# Design review: a nanobody against a Bacillus cereus YorD domain protein

## The starting design and how it sat

The target was the bacteriophage SP-beta YorD domain-containing protein from Bacillus cereus, and the binder was a 115-residue nanobody (VHH).

Target sequence: MRIYILVRDDIVVAYSEDIYLDGSIEMYIEEIPNDLIDGYYKLINGEIVIDEILKEEILNSQKPPVLDEPKPNEVDVLKQQNAFLTKQVAELNLSNKVLAQQQASLLKILAEKGIL

Starting nanobody: QVQLQESGGGLVQAGGSLRLSCAVSGITVSDYEMYWYRQAPGKQRELVAIINIDGTTKYADSAKGRFTISRDNTKNTVYLQMDNLKPEDTAVYYCNALRGYINYWGQGTQVTVSS

Folding the sequences together gives this model.
Amino acid sequence: MRIYILVRDDIVVAYSEDIYLDGSIEMYIEEIPNDLIDGYYKLINGEIVIDEILKEEILNSQKPPVLDEPKPNEVDVLKQQNAFLTKQVAELNLSNKVLAQQQASLLKILAEKGIL
Amino acid sequence: QVQLQESGGGLVQAGGSLRLSCAVSGITVSDYEMYWYRQAPGKQRELVAIINIDGTTKYADSAKGRFTISRDNTKNTVYLQMDNLKPEDTAVYYCNALRGYINYWGQGTQVTVSS
Repeated sequence: MRIYILVRDDIVVAYSEDIYLDGSIEMYIEEIPNDLIDGYYKLINGEIVIDEILKEEILNSQKPPVLDEPKPNEVDVLKQQNAFLTKQVAELNLSNKVLAQQQASLLKILAEKGIL
Repeated sequence: QVQLQESGGGLVQAGGSLRLSCAVSGITVSDYEMYWYRQAPGKQRELVAIINIDGTTKYADSAKGRFTISRDNTKNTVYLQMDNLKPEDTAVYYCNALRGYINYWGQGTQVTVSS
């Protein structure tokens, strides 16, 4: 089937079967992937390829609501990932507060010694 | 944080009208190409309407004469006015903002047109 594909920095960002997109490329494709414009497909040397690293980044940042029951193993993995990420966010937030306190303490010492 | 929130979907009789809204925060809509897509059950997502940064518009053949895309820069909101609705217009409608390769999506709003 003929489609118009819009590509920006090698990434497929839009397509249409009947709207010509300014600056788009006309292509023939047997089947349009359902996730073609989800931000991780690239056009490299005339071929549409998936950037698997970018796909993983995007899917991990955009978890949809679960409409079907997940498999038991998937639920356990997601719970572990959520717990780990929650802990990392809390540790980063605490580290940021500690660093700010250390900077303030250092500035106070420098001011007391007349260096500032 | 960039957020696109669609609203205005619902159940409407054939021949009726709906106005979809895409309220945007975290970016300025006039700096982006703004798109409306739709996806009916078991079908591929299809582009319905475009409003370019310069304000020019384009429409899919199925939408021409019935749908109007617009934006209100003071409300940072994009609209899709849908008139003379048909059962074939039943779909989830998605708002999308594009600048360069940076692409933001809303979660979609359901439009159901009964005959």

Numbering runs sequentially along each chain, without an antibody scheme. All structures and outcomes here were computed, and none was confirmed by experiment.

The nanobody met the target's N-terminal strands and loops with both its CDRs and its framework. In CDR1, E33 formed a salt bridge with target R8, and Y35 lay against target A14. CDR2 reached target residues I19, Y20 and D22 through K58, while CDR3 met target R8, D9, I11 and V13. Framework residues Y37 and W105 rested on target I37, and L47 and A60 on target I19.

Each candidate made one substitution in the current lead, initially this design, and was compared with it.

## CDR contacts along the target's strands and loops

Per the model, L98I in CDR3 probably impaired recognition of the target. The leucine had rested on V13 in a target strand, and the isoleucine candidate had no reliable pose. The two side chains are isomers, so the fit may have depended on where the branch falls.

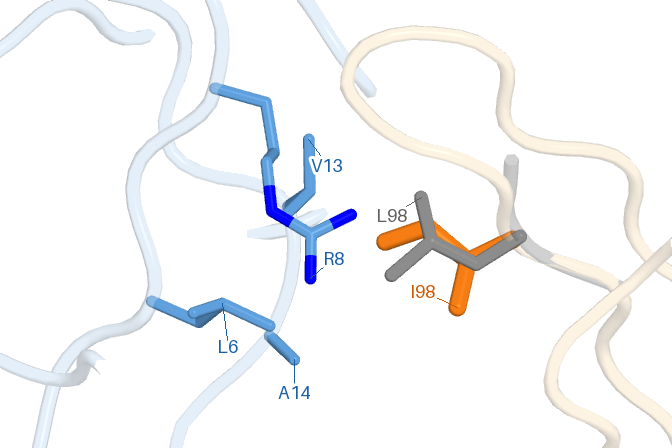
L98I overlaid on the earlier pose near target L6, R8, V13 and A14, with the old side chain gray, the new one orange and target residues blue. In every panel, a dashed line is a polar contact in that particular model; the text follows the consensus of the predictions, so the two can differ.

The I50V variant, altered in CDR2, was predicted to bind about as well as the current lead. The isoleucine had only grazed target I19 and L21, and valine grazed L21 alone. The pose shifted and binder L47 came against target L21, perhaps making up for a small loss.

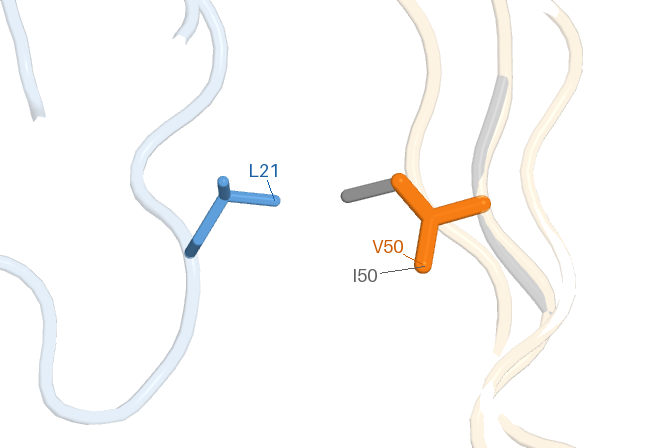
I50V beside target L21, with the old binder overlaid on the new pose.

Versus the current lead, the CDR3 variant N103V was probably the weaker binder in the model. The asparagine had hydrogen-bonded to the backbone of target V13, which a valine side chain cannot do. No dependable pose emerged to show whether anything replaced that bond.

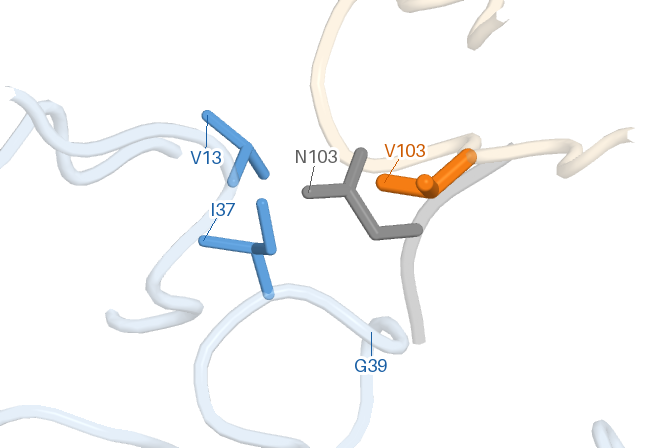
N103V with target V13, I37 and G39.

With N103R, predicted affinity was also lower than the current lead's. Arginine can donate hydrogen bonds, but it is charged and much longer than asparagine, and may have been poorly placed to reach the target V13 backbone. Its pose was too uncertain to tell.

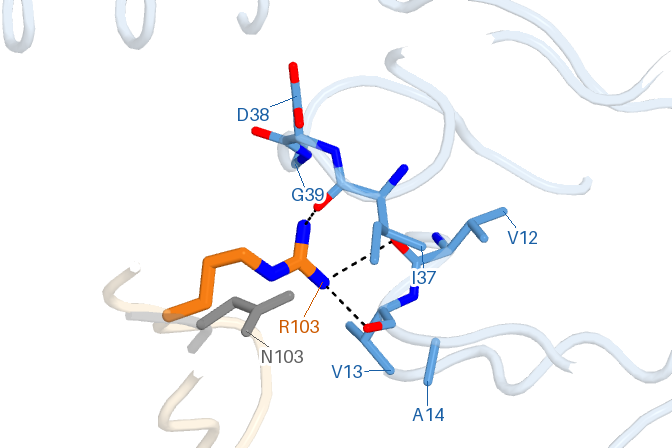
N103R among target V12, V13, A14, I37, D38 and G39.

The model suggested that E33I in CDR1 impaired recognition. The glutamate had paired with target R8, and isoleucine offered that positive charge no partner. The candidate could not be placed with confidence, but the lost salt bridge was a plausible cause.

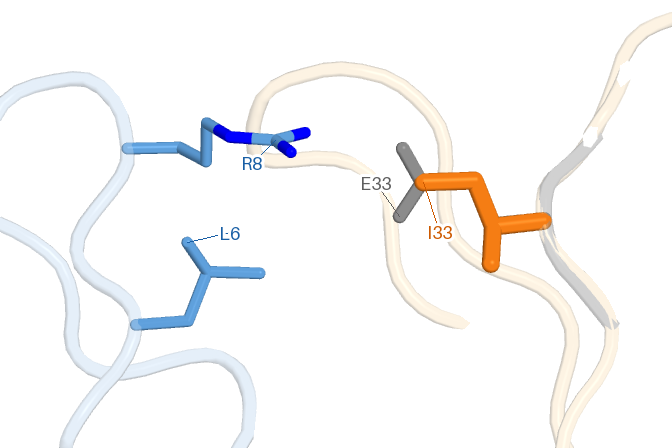
E33I overlaid on the earlier pose near target L6 and R8.

The CDR2 variant I53E was expected to bind about as avidly as the current lead. Neither side chain kept a steady contact with the target, which probably explained the tolerance for a new charge. Elsewhere, binder R99 gained contact with target L94 and binder Y101 with target A90, without an evident benefit.

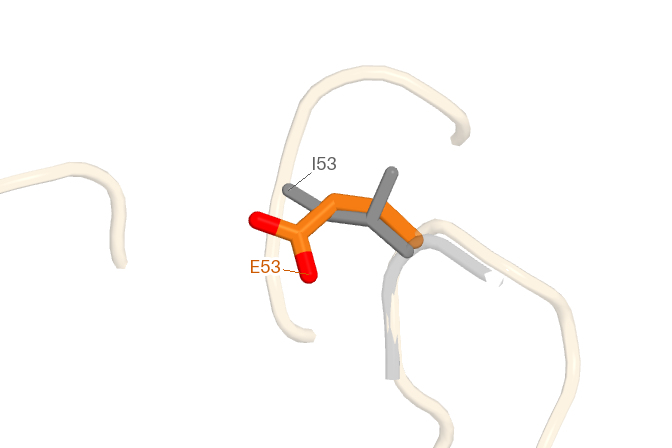
I53E with the old binder overlaid on the new pose and no target residue close enough to draw.

Against the current lead, L98N was computed to be the weaker binder. It put a polar amide of roughly leucine's shape where leucine had covered target V13, and it gave no reliable pose. Together with L98I, this suggested that the site needed both leucine's shape and its hydrophobicity.

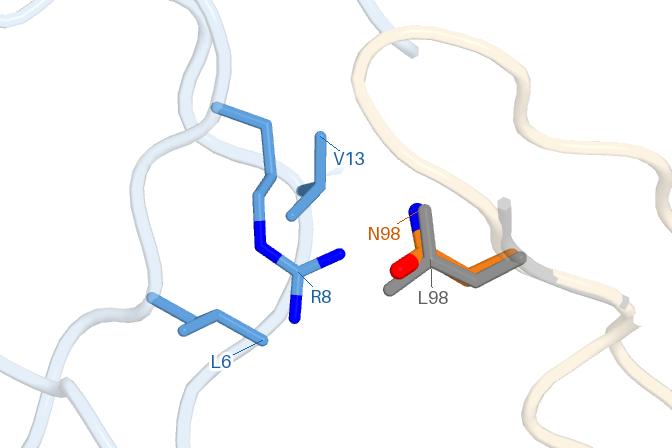
L98N overlaid on the earlier pose near target L6, R8 and V13.

For Y35W in CDR1, the modelled affinity fell below the current lead's. The tyrosine had lain on A14, a small residue in a target strand. The wider indole may not have fitted there, although an uncertain pose left this unresolved.

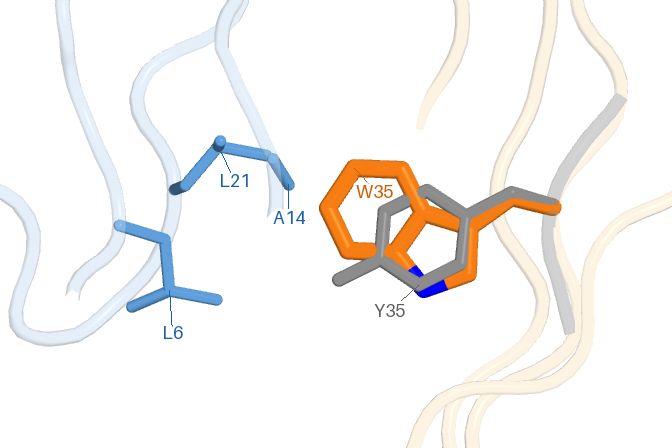
Y35W overlaid on the earlier pose near target L6, A14 and L21.

Per the model, N103I probably left recognition intact. Isoleucine exchanged the hydrogen bond to the target V13 backbone for nonpolar contact with the same residue. That bond was evidently replaceable, and isoleucine may have had a reach and fit that the shorter valine and the charged arginine lacked. The starting design remained the lead.

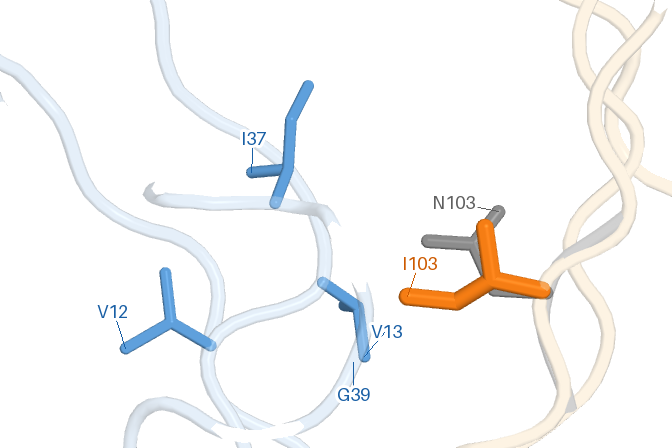
N103I near target V12, V13, I37 and G39, with the old binder overlaid on the new pose.

The CDR2 variant K58E was predicted to bind less avidly than the current lead. In one target loop, the lysine had leaned on I19, hydrogen-bonded to the Y20 backbone and formed a salt bridge with D22. Glutamate could be expected to lose both polar interactions and repel D22, and no credible pose was found.

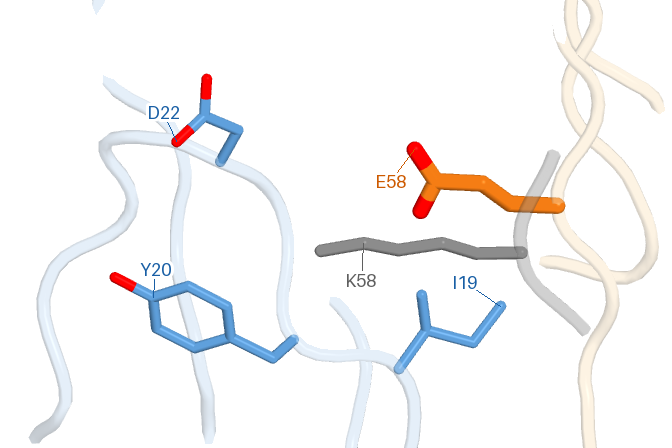
K58E with target I19, Y20 and D22.

## CDR3 and its surroundings

Versus the current lead, N96Y at the base of CDR3 was probably the stronger binder, according to the model. The asparagine had made no lasting target contact, whereas tyrosine hydrogen-bonded to the backbone of target V13 and packed against target I37. Its long ring and terminal hydroxyl seemed suited to joining that strand and loop.

The pose also shifted. Binder Y37 gained packing and a hydrogen bond to the backbone at target Y15, and binder Q39 bonded to target N34. Binder R45 lost its salt bridge with target D38, and binder N103 let go of target V13, so the net gain may have reflected the whole rearrangement. N96Y was carried forward as the new lead.

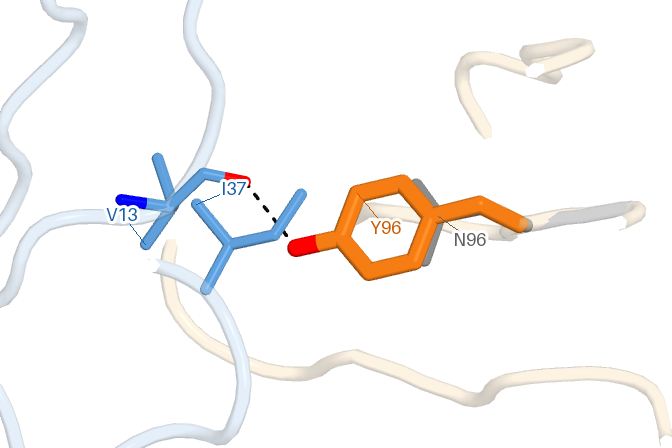
N96Y near target V13 and I37, with the old binder overlaid on the new pose.

With R99E, predicted affinity was lower than the current lead's. In that lead, the arginine reached a target helix, lying against L94 and hydrogen-bonding to S95. Glutamate held no steady contact, perhaps because it was shorter or was repelled by nearby target E91. Binder G100 also lost its backbone hydrogen bond to target R8.

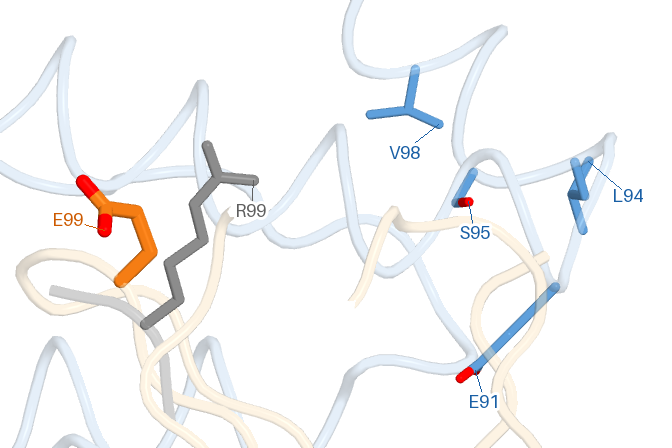
R99E with target E91, L94, S95 and V98.

Per the model, Y96L probably impaired recognition severely. Leucine lacked the hydroxyl needed to bond to the target V13 backbone and had less reach toward target I37, and the candidate had no trustworthy pose. With asparagine also inferior here, the position seemed to favor a large ring and a polar tip together, though their contributions were not separated.

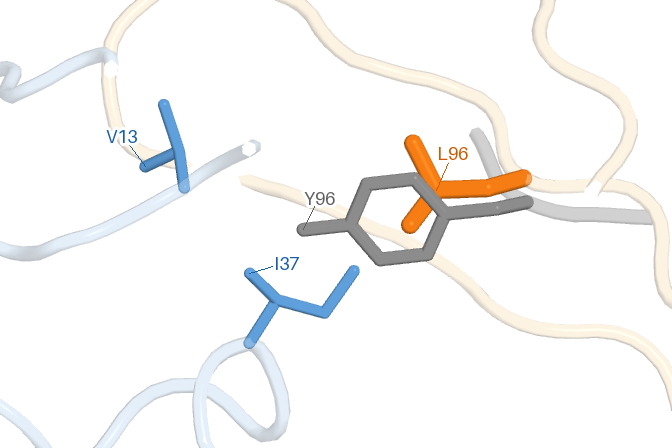
Y96L with target V13 and I37.

The G100Y variant was expected to bind more avidly than the current lead. Glycine had offered only a backbone hydrogen bond to target R8. Tyrosine kept that bond, packed against target R8, D9 and L94, and added a hydrogen bond to D9. It apparently filled free space without disturbing the backbone contact, and the lead now carried N96Y/G100Y.

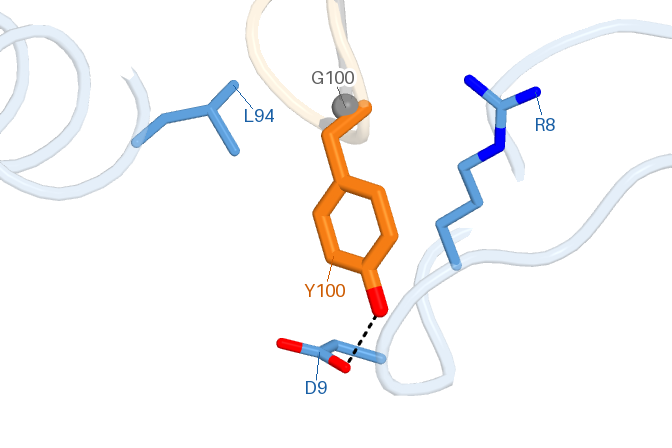
G100Y with target R8, D9 and L94.

Compared with this lead, N103Y was predicted to be the weaker binder. By this stage, the asparagine was hydrogen-bonding to the backbone of target I37. Tyrosine bonded to the target D38 backbone instead and lay against target D38 and G39, while the binder's backbone bond to target K87 persisted. The added contacts did not explain the decline.

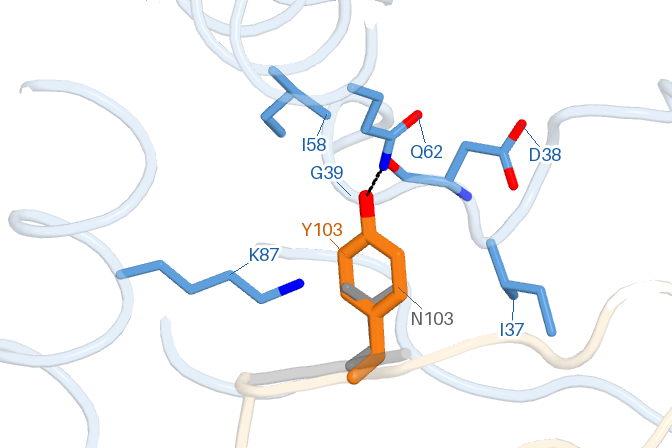
N103Y among target I37, D38, G39, I58, Q62 and K87.

## The CDR3 contact at target I11

For Y101R, the computed affinity was about the same as the current lead's. The tyrosine had touched target D9, I11 and A90; arginine kept D9 and I11 and formed a salt bridge with D9. However, target R8 lost both its salt bridge with binder E33 and its hydrogen bond to the binder Y100 backbone. The gain and losses may have cancelled.

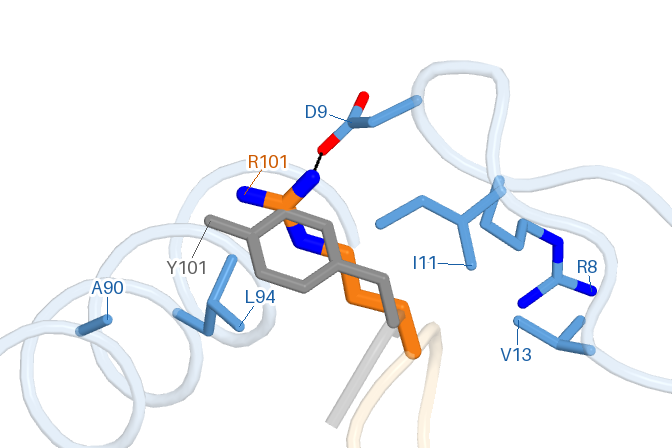
Y101R with target R8, D9, I11, V13, A90 and L94.

The model indicated that Y101F left recognition intact. Phenylalanine preserved the contacts with target D9, I11 and A90, so the tyrosine hydroxyl appeared to contribute little. Tyrosine stayed in the lead.

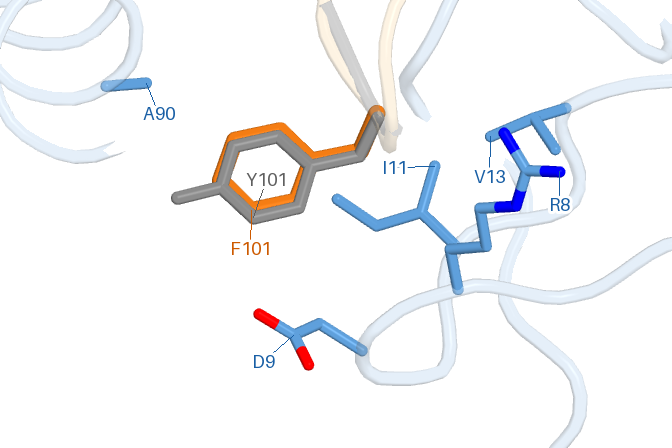
Y101F with target R8, D9, I11, V13 and A90.

The Y101I variant was predicted to bind more avidly than the current lead. Isoleucine kept the contact with target I11, gave up target D9 and A90, and settled against target R8. A compact, branched side chain may have fitted this strand surface better than either ring or the long arginine, though the contacts alone did not establish why. The substitution was kept.

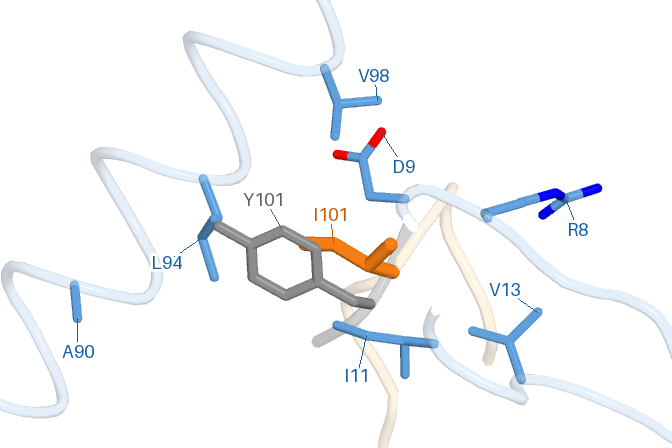
Y101I with target R8, D9, I11, V13, A90, L94 and V98.

## What the target wants from a binder

The best design overall was N96Y/G100Y/Y101I. It was predicted to bind far better than the starting nanobody, with moderate confidence in its modelled interface.

Final nanobody: QVQLQESGGGLVQAGGSLRLSCAVSGITVSDYEMYWYRQAPGKQRELVAIINIDGTTKYADSAKGRFTISRDNTKNTVYLQMDNLKPEDTAVYYCYALRYIINYWGQGTQVTVSS

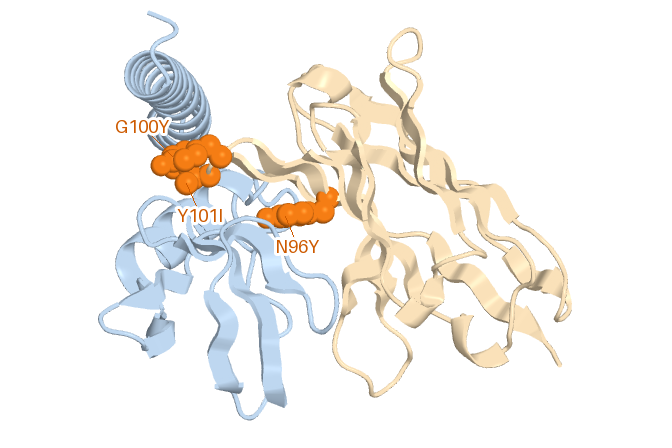
The whole final complex, with the target pale blue, the binder pale orange and side chains that differ from the start as orange spheres.

The predictions favored a CDR3 fitted closely to the target's strands. That meant tyrosine at binder position 96 to link the target V13 backbone with target I37, leucine at 98 over target V13, tyrosine at 100 against target R8 and D9, and isoleucine at 101 against target R8 and I11.

They also favored keeping an acid at binder position 33 for target R8, a base at 58 for target D22, and tyrosine at 35 over target A14. Arginine was preferred to glutamate at 99, although it was not among the final design's steady contacts. Asparagine remained suitable at 103, where isoleucine matched it only in the starting background. Binder positions 50 and 53 tolerated the substitutions tried. The framework contacts, including binder Y37 and W105 on target I37 and binder L47 and A60 on target I19, persisted but were never varied.

The predictions argued against removing the charge at binder position 33, reversing it at 58 or 99, enlarging 35 to tryptophan, or placing valine, arginine or tyrosine at 103. They also disfavored isoleucine or asparagine at 98 and, most strongly, leucine at 96. Around target V13, hydrophobicity alone did not appear sufficient, and side-chain shape and reach seemed to matter as well.